# Designing a minibinder against a SPOR domain: charge and grease on one small surface

The difficulty of this site is that it is mixed. Greasy side chains sit close to several arginines and a glutamate, so a binder has to bury nonpolar surface without stranding charge. The target is a SPOR domain-containing protein from Rhodobacterales; SPOR domains are best known for binding bacterial cell-wall peptidoglycan. The binder is a 71-residue helical minibinder.

Target sequence: MQDVDPDTIPAGTRLVQLGAYDSPDVAKQEWDRLAARFGDYLAGKSRVIQLAESGGRNFYRLRAMGFADINDSRRFCSALVAERAECIPVSAK

Starting binder sequence: DLPLSDDVLKAIEEFVENTDPKSPEEMFAAIREGTKVVAKKFGLSDKDEHKAYVEIHAKFVDKQLAAEAAQ

Modelled complex:
């Protein structure tokens, strides 16, 4: 598992968002749960934990990096969503 | 005993569009909540609720990606 600093990710990079959490520790726990469930899909993906703000509140986005194109990220999310996990393709800003 | 009809999918789609989500978090919440509300209204089984969620999720993902491409 490789952590990537969100500030180093070029704009337009294709990611997926796996969830949003109140702390980085919760986001890391969720990554571990997803890796246990979806090891084949998450193998070779980088973990990205990104601080975000909405309505004056801070929270942490759990994202994955390492997708070759839009179809790759869409298929990844389709597989997770079919198994009742959260996933939305997103682009780095 | 309703199969996935256009009425179910359209109702969920309308819920999400009326919510007007502005972020991935809001999109997730709108799709999840819209599916839940409509599933109760139409008496969907857990299996059909999940099927509806998957279909609506894919539709809004495609809309989001198309909008980003048009930028």
């Amino acid at each position: 598992m490789q952590d990537v600093d969100p500030d180093t990710i070029p704009a337009g990079t294709r990611l997926v968002q796996l969830g949003a959490y109140d702390s980085p520790d919760v986001a890391k726990q969720e990554w571990d749960r997803l890796a246990a469930r979806f090891g084949d899909y998450l193998a070779g993906k980088s973990r990205v934990i990104q601080l975000a703000e909405s309505g004056g509140r801070n929270f942490y986005r759990l994202r994955a990096m390492g997708f070759a194109d839009i179809n790759d990220s869409r298929r990844f999310c389709s597989a997770l969503v079919a198994e009742r996990a959260e996933c939305i393709p997103v682009s780095a800003k | 005993d309703l199969p996935l009809s256009d009425d179910v999918l359209k109702a969920i789609e309308e819920f999400v569009e009326n919510t007007d989500p502005k972020s991935p978090e809001e999109m997730f919440a709108a799709i999840r909540e819209g599916t839940k509300v409509v599933a109760k209204k139409f008496g969907l089984s857990d299996k059909d609720e999940h099927k509806a969620y998957v279909e609506i999720h894919a539709k809004f993902v495609d809309k989001q990606l198309a909008a980003e491409a048009a930028q």

On the target, the nonpolar surface comes from Leu18, Ile70, Val81, Ile88 and Val90. Around it lie Arg61, Arg74 and Arg84, which are positive, and Glu86, which is negative. Helices 2 and 3 of the binder cover this surface. Each round below tested one or two edits on the best design so far, the incumbent. The structures are models, and whether an edit helped or hurt binding was likewise computed, never tested at the bench.

## Round 1: Glu25 to Thr and Asp62 to Gln

Glu25, on binder helix 2, formed a salt bridge with target Arg61, hydrogen-bonded to Gln17, and packed against Ala20 and Phe59. Asp62, on helix 3, formed a salt bridge with target Arg74. Both edits removed a negative charge.

Predicted affinity fell sharply, and the starting design stayed the incumbent. Thr25 kept only the hydrogen bond to Gln17, and Gln62 hydrogen-bonded to Arg74. Losing two charges that faced arginines is the likely reason, though the pair cannot say which mattered more.

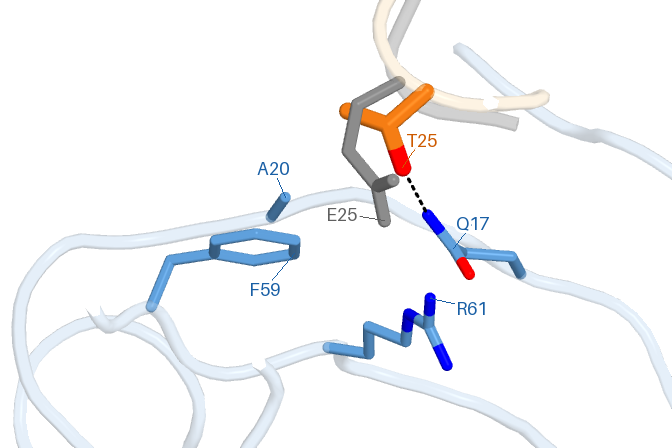
Glu25 to Thr on the binder, old side chain gray and new one orange, with target residues Gln17, Ala20, Phe59 and Arg61 in blue. In every panel, a dashed line is a polar contact in that particular model; the discussion ignores those that don't recur across predictions.

## Round 2: Glu25 to Asp and Phe28 to Gln

This time position 25 kept its charge on a shorter side chain. Phe28, also on helix 2, lay against target Glu86 and became a polar glutamine.

The double edit was predicted to bind about as well as the incumbent, so it was not carried forward. Asp25 held both the salt bridge to Arg61 and the hydrogen bond to Gln17, while Gln28 moved onto Ile88. Keeping the negative charge probably helped to preserve binding.

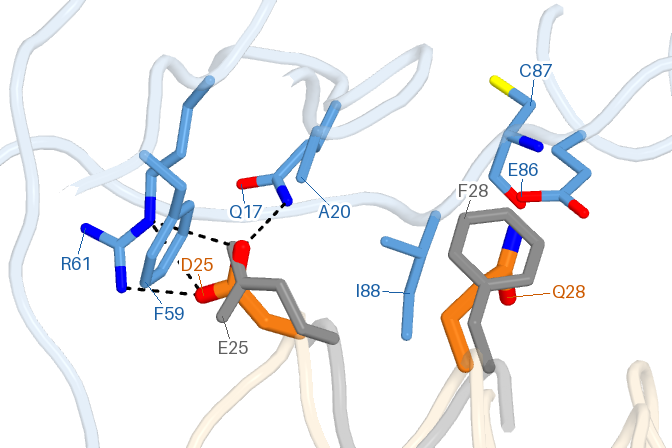
Glu25 to Asp and Phe28 to Gln on the binder, near target residues including Gln17, Arg61, Glu86 and Ile88.

## Round 3: Val54 to Ser

Val54, on binder helix 3, packed against target Val81, one nonpolar side chain on another. Serine is smaller and polar.

The edit was predicted to weaken binding, and Val54 was kept. Ser54 had little contact left with Val81. His50 gained a hydrogen bond to the backbone of Val81, but that evidently did not compensate. A small polar group is probably a poor substitute for valine here.

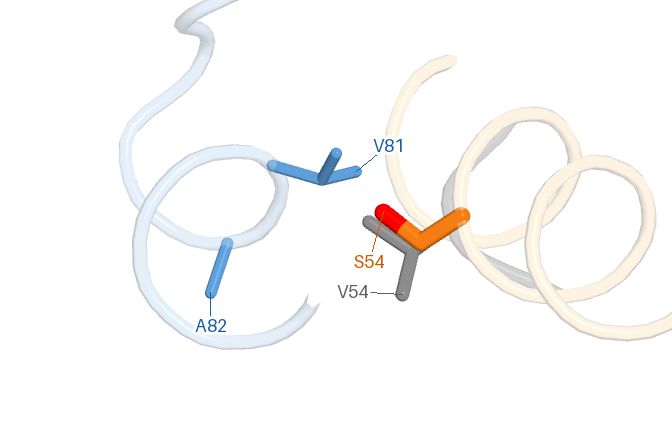
Val54 to Ser on the binder, near target residues Val81 and Ala82.

## Round 4: Asp48 to Ala

Asp48 is on helix 3 but had no steady contact with the target. Alanine removed its charge and most of its side chain.

The variant scored level with the incumbent, which stayed in place. Ala48 made no steady contact either, so the likely explanation is simply that this position lies outside the interface.

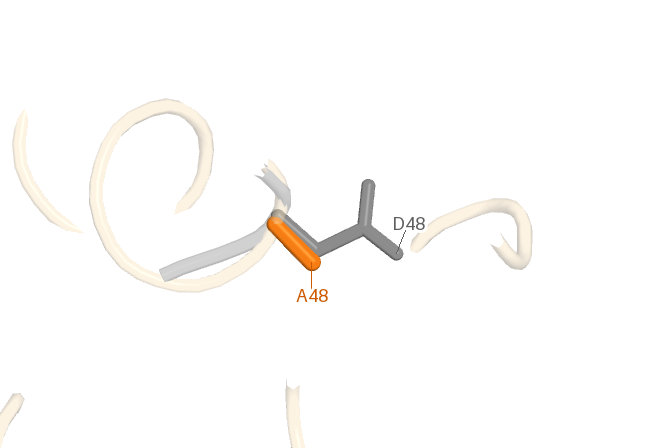
Asp48 to Ala on the binder, with no target residue close enough to be drawn.

## Round 5: Asp62 to Val

Here position 62 was edited alone. The aspartate's salt bridge with target Arg74 was again at stake, with a nonpolar valine in its place.

This edit was predicted to destabilize the complex, and Asp62 stayed. Val62 hardly met Arg74, and Met27 on helix 2 also lost its packing on Ile88. Valine cannot pair with arginine's positive charge, which probably accounts for at least part of the loss.

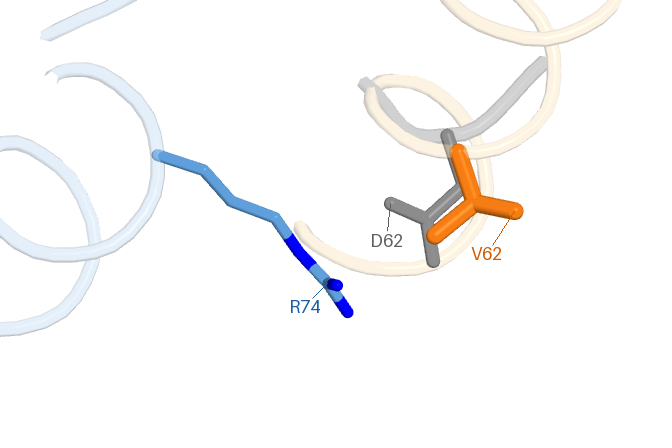
Asp62 to Val on the binder, near target residue Arg74.

## Round 6: Asp46 to Ser and Gln64 to Asn

Asp46, on helix 3, formed a salt bridge with target Arg84. Gln64, farther along the same helix, used its side chain to hydrogen-bond to the backbone of Pro89. Serine removed a charge; asparagine shortened an amide.

Predicted affinity decreased, and neither edit was kept. Both new side chains were left with only slight contact with their old partners, and helix 2 lost packing from Pro24 on Gln17 and from Met27 on Ile88. The missing charge opposite Arg84 is a plausible cause, but this round does not separate the two edits.

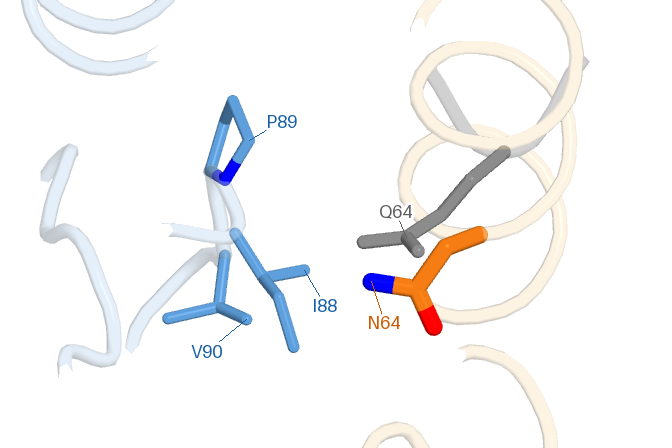
Gln64 to Asn on the binder, near target residues Ile88, Pro89 and Val90.

## Round 7: Val54 to Asp

Position 54 came up again, still valine packed on target Val81. The replacement, aspartate, is similar in size but carries a negative charge.

The variant scored far below the incumbent, so valine remained. Asp54 still lay against Val81, and His50 gained a hydrogen bond to Arg84. Contact was therefore not what was missing; more likely, a charged group is poorly suited to a nonpolar neighbor.

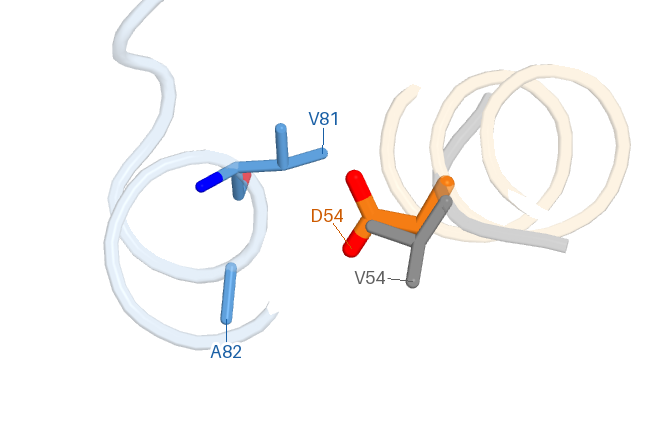
Val54 to Asp on the binder, near target residues Val81 and Ala82.

## Round 8: Pro24 to Asn and His57 to Tyr

Pro24, on helix 2, packed on target Gln17 and Val90. His57, on helix 3, packed on Val81 and hydrogen-bonded through its side chain to the backbone of Cys87. The edits brought in a polar asparagine and a larger aromatic ring.

The pair was predicted to bind more weakly and was dropped. Tyr57 kept both of histidine's contacts and added packing on Cys87, but Asn24 touched the target only lightly. Glu25, Met27 and Val54 each lost packing too. Asparagine's polarity may suit Val90 badly, though the blame cannot be assigned to either edit.

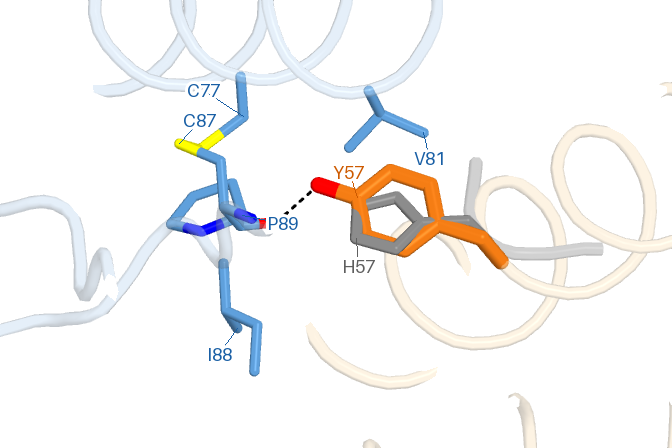
His57 to Tyr on the binder, near target residues Cys77, Val81, Cys87, Ile88 and Pro89.

## Round 9: Pro24 to Tyr and Glu25 to Met

Two neighbors on helix 2 changed together: Pro24, packed on Gln17 and Val90, became a large aromatic, and Glu25, paired with Arg61, became nonpolar.

The complex was predicted to be less stable, and the incumbent held. Tyr24 packed on Ile88 and Val90 and hydrogen-bonded to the backbone of Pro89. Met25 packed on Ile88 but gave up the salt bridge to Arg61, and Gln64 lost its hydrogen bond to Pro89. The lost charge pair is the likeliest cost, though the edits were not tested apart.

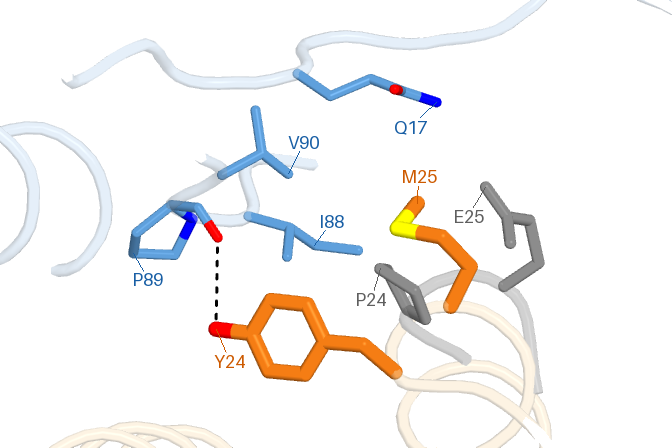
Pro24 to Tyr and Glu25 to Met, with the old binder laid onto the new pose, near target residues Gln17, Ile88, Pro89 and Val90.

## Round 10: Phe28 to Arg

Phe28 still rested on target Glu86, a nonpolar ring beside a negative charge. Arginine put a long, positively charged side chain there.

This edit was predicted to bind more tightly, and Arg28 was carried forward into a new incumbent. It packed on Glu86 and formed a salt bridge with it, and that pairing of opposite charges is the probable reason for the gain.

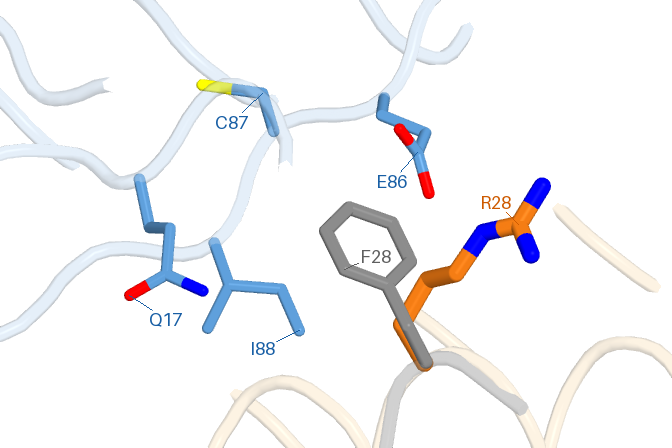
Phe28 to Arg on the binder, near target residues Gln17, Glu86, Cys87 and Ile88.

## Round 11: Glu25 to Lys and Arg28 to Tyr

Glu25 was still bound to Arg61 and Gln17, and Arg28 to Glu86. Lysine reversed the charge at 25, while tyrosine removed the charge at 28.

Predicted affinity dropped by a wide margin, and both edits were discarded. Lys25 had no steady contact, Tyr28 packed on Ile88, and Pro24 and Met27 lost their packing. A positive lysine facing Arg61 should be repelled, a likely contributor, although the change at 28 may also have mattered.

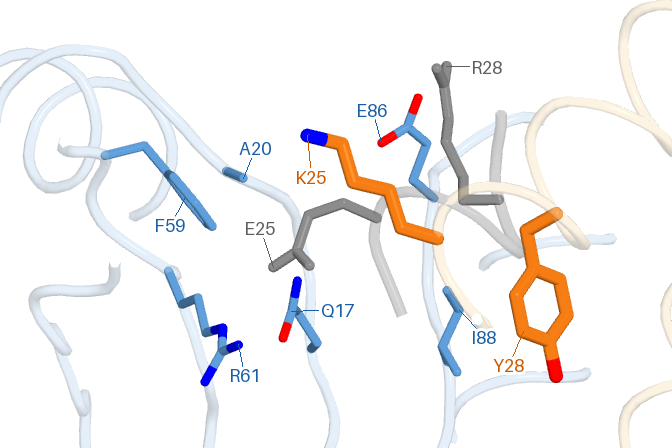
Glu25 to Lys and Arg28 to Tyr on the binder, near target residues including Gln17, Arg61, Glu86 and Ile88.

## Round 12: Ile12 to Val and Arg28 to Met

Ile12, on helix 1, had no steady target contact, and valine trimmed it slightly. At position 28, methionine replaced the arginine that was paired with Glu86.

The double edit scored above the incumbent, and both changes were carried forward. Val12 still made no steady contact. Met28 gave up the salt bridge and packed on Ile88, where a flexible nonpolar side chain is a reasonable match. The pair does not show how much each edit contributed.

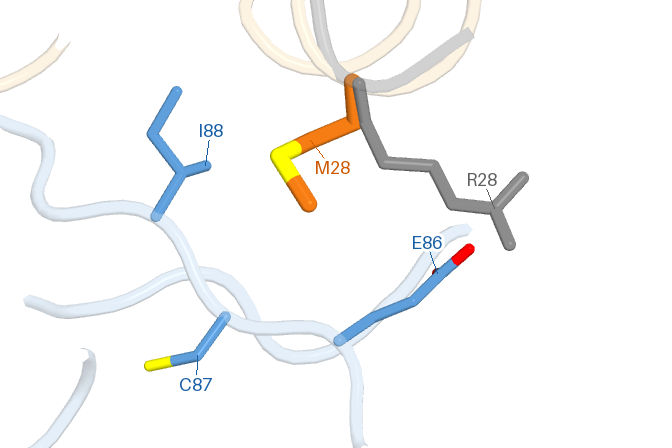
Arg28 to Met on the binder, near target residues Glu86, Cys87 and Ile88.

## Round 13: Glu55 to Arg

Glu55, on helix 3, had no steady contact with the target. Arginine reversed its charge.

No real change in binding was predicted, and glutamate stayed. Arg55 found no steady partner either, which fits a position facing away from the target.

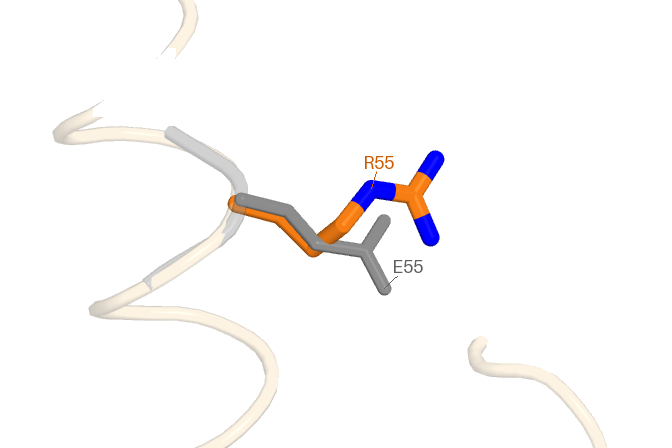
Glu55 to Arg on the binder, with no target residue close enough to be drawn.

## Round 14: Tyr53 to Lys

Tyr53, on helix 3, packed on target Val81. Lysine exchanged that aromatic ring for a flexible positive charge.

The edit was predicted to stabilize the complex, and Lys53 joined the incumbent. It formed a salt bridge with Glu86, the probable source of the gain. Met28 also picked up packing on Gln17 and Leu18, and Pro24 on Arg61, while Val54 lost its packing on Val81.

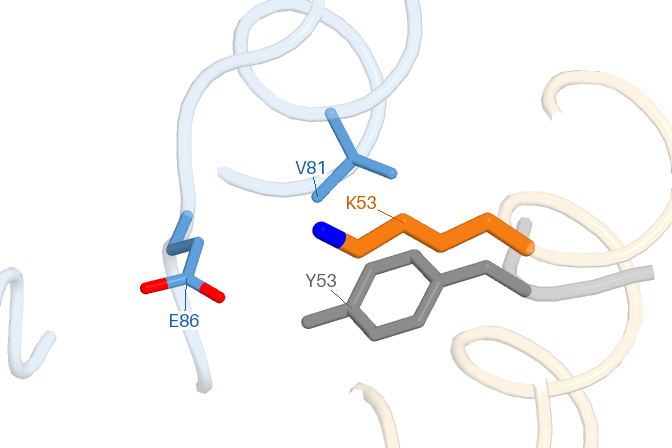
Tyr53 to Lys on the binder, near target residues Val81 and Glu86.

## Round 15: His50 to Tyr

His50, on helix 3, packed on target Ala82 and Arg84, and its side chain hydrogen-bonded to the backbone of Ala82. Tyrosine is bulkier.

The variant scored below the incumbent, and histidine stayed. Tyr50 hydrogen-bonded to the backbone of Val81 and Arg84 and packed on Arg84, but no longer on Ala82, and Met28 lost its packing on Gln17. These mixed contacts do not clearly explain the result.

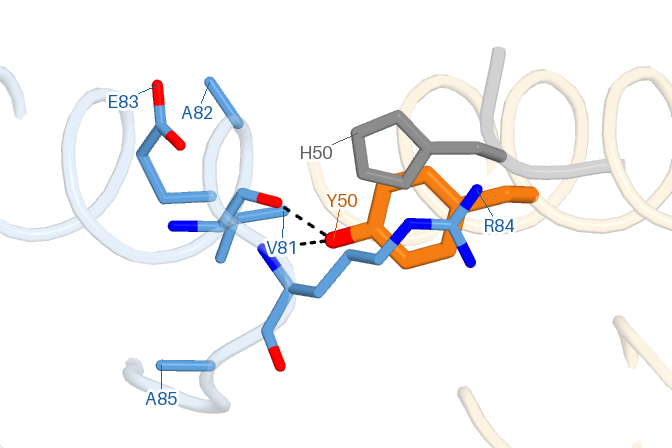
His50 to Tyr on the binder, near target residues including Val81, Ala82 and Arg84.

## Round 16: Gln64 to Ala

Gln64 still hydrogen-bonded to the backbone of target Pro89. Alanine cannot make that bond with its side chain.

Predicted binding was essentially unchanged, so glutamine was retained. Ala64 had no steady contact, which suggests that the lost hydrogen bond was worth little in this design.

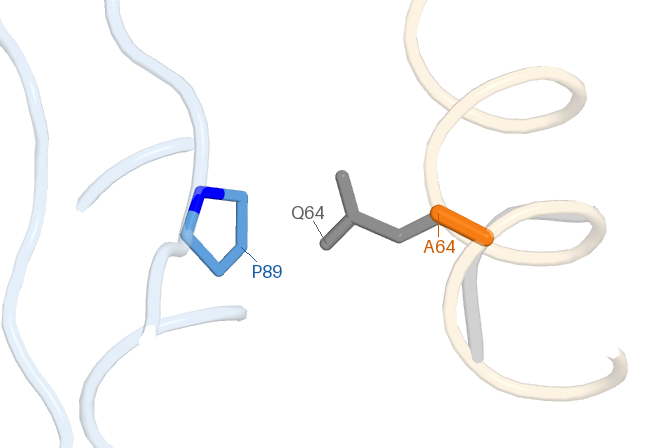
Gln64 to Ala on the binder, near target residue Pro89.

## Round 17: Pro24 to Ala

Pro24 now packed on target Arg61 and Val90. Alanine is smaller but still nonpolar.

The edit came out even with the incumbent and was not adopted. Ala24 had only loose contact with its surroundings, including Val90 and Ile88, so the proline's packing probably adds little by itself.

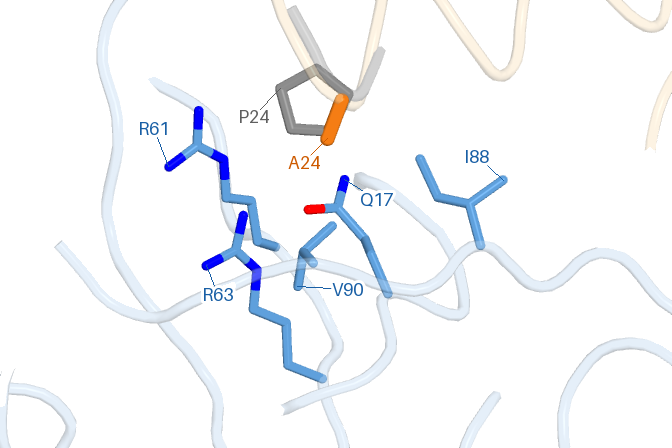
Pro24 to Ala on the binder, near target residues Gln17, Arg61, Arg63, Ile88 and Val90.

## The best design

The best design was the incumbent from the Tyr53 to Lys round. It carries Ile12 to Val, Phe28 to Met and Tyr53 to Lys, and is predicted to bind far more tightly than the start.

Final binder sequence: DLPLSDDVLKAVEEFVENTDPKSPEEMMAAIREGTKVVAKKFGLSDKDEHKAKVEIHAKFVDKQLAAEAAQ

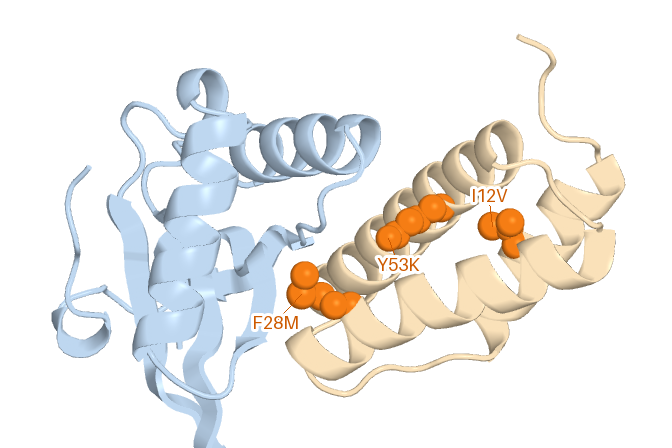
The whole final complex, target pale blue and binder pale orange, with the side chains that differ from the start as orange spheres.

## What this target wants from a binder

The predictions favor acids opposite the target's arginines. Position 25 should stay acidic, facing Arg61: aspartate was tolerated there, while every variant without the acid did worse, though always alongside a second edit. Asp62 suits Arg74, and its loss hurt even when tested alone. Asp46 probably does the same for Arg84, but it was only tested with a partner.

Glu86 calls for a positive charge, which Lys53 supplies in the final design. Position 28 gained first with arginine and then with methionine, whose reach over Leu18 and Ile88 looks useful, although the methionine arrived with a second edit.

Near Val81, position 54 favored nonpolar valine over serine and, more strongly, over aspartate. Those tests came before Lys53, after which Val54 no longer packed there. Histidine is the safer choice at 50. Positions 24 and 64 tolerated alanine, so they offer some freedom, as do 48 and 55, which lie away from the target.

Above all, the predictions advise against removing or reversing an acid that faces an arginine, and against placing a charge on the nonpolar patch at Val81.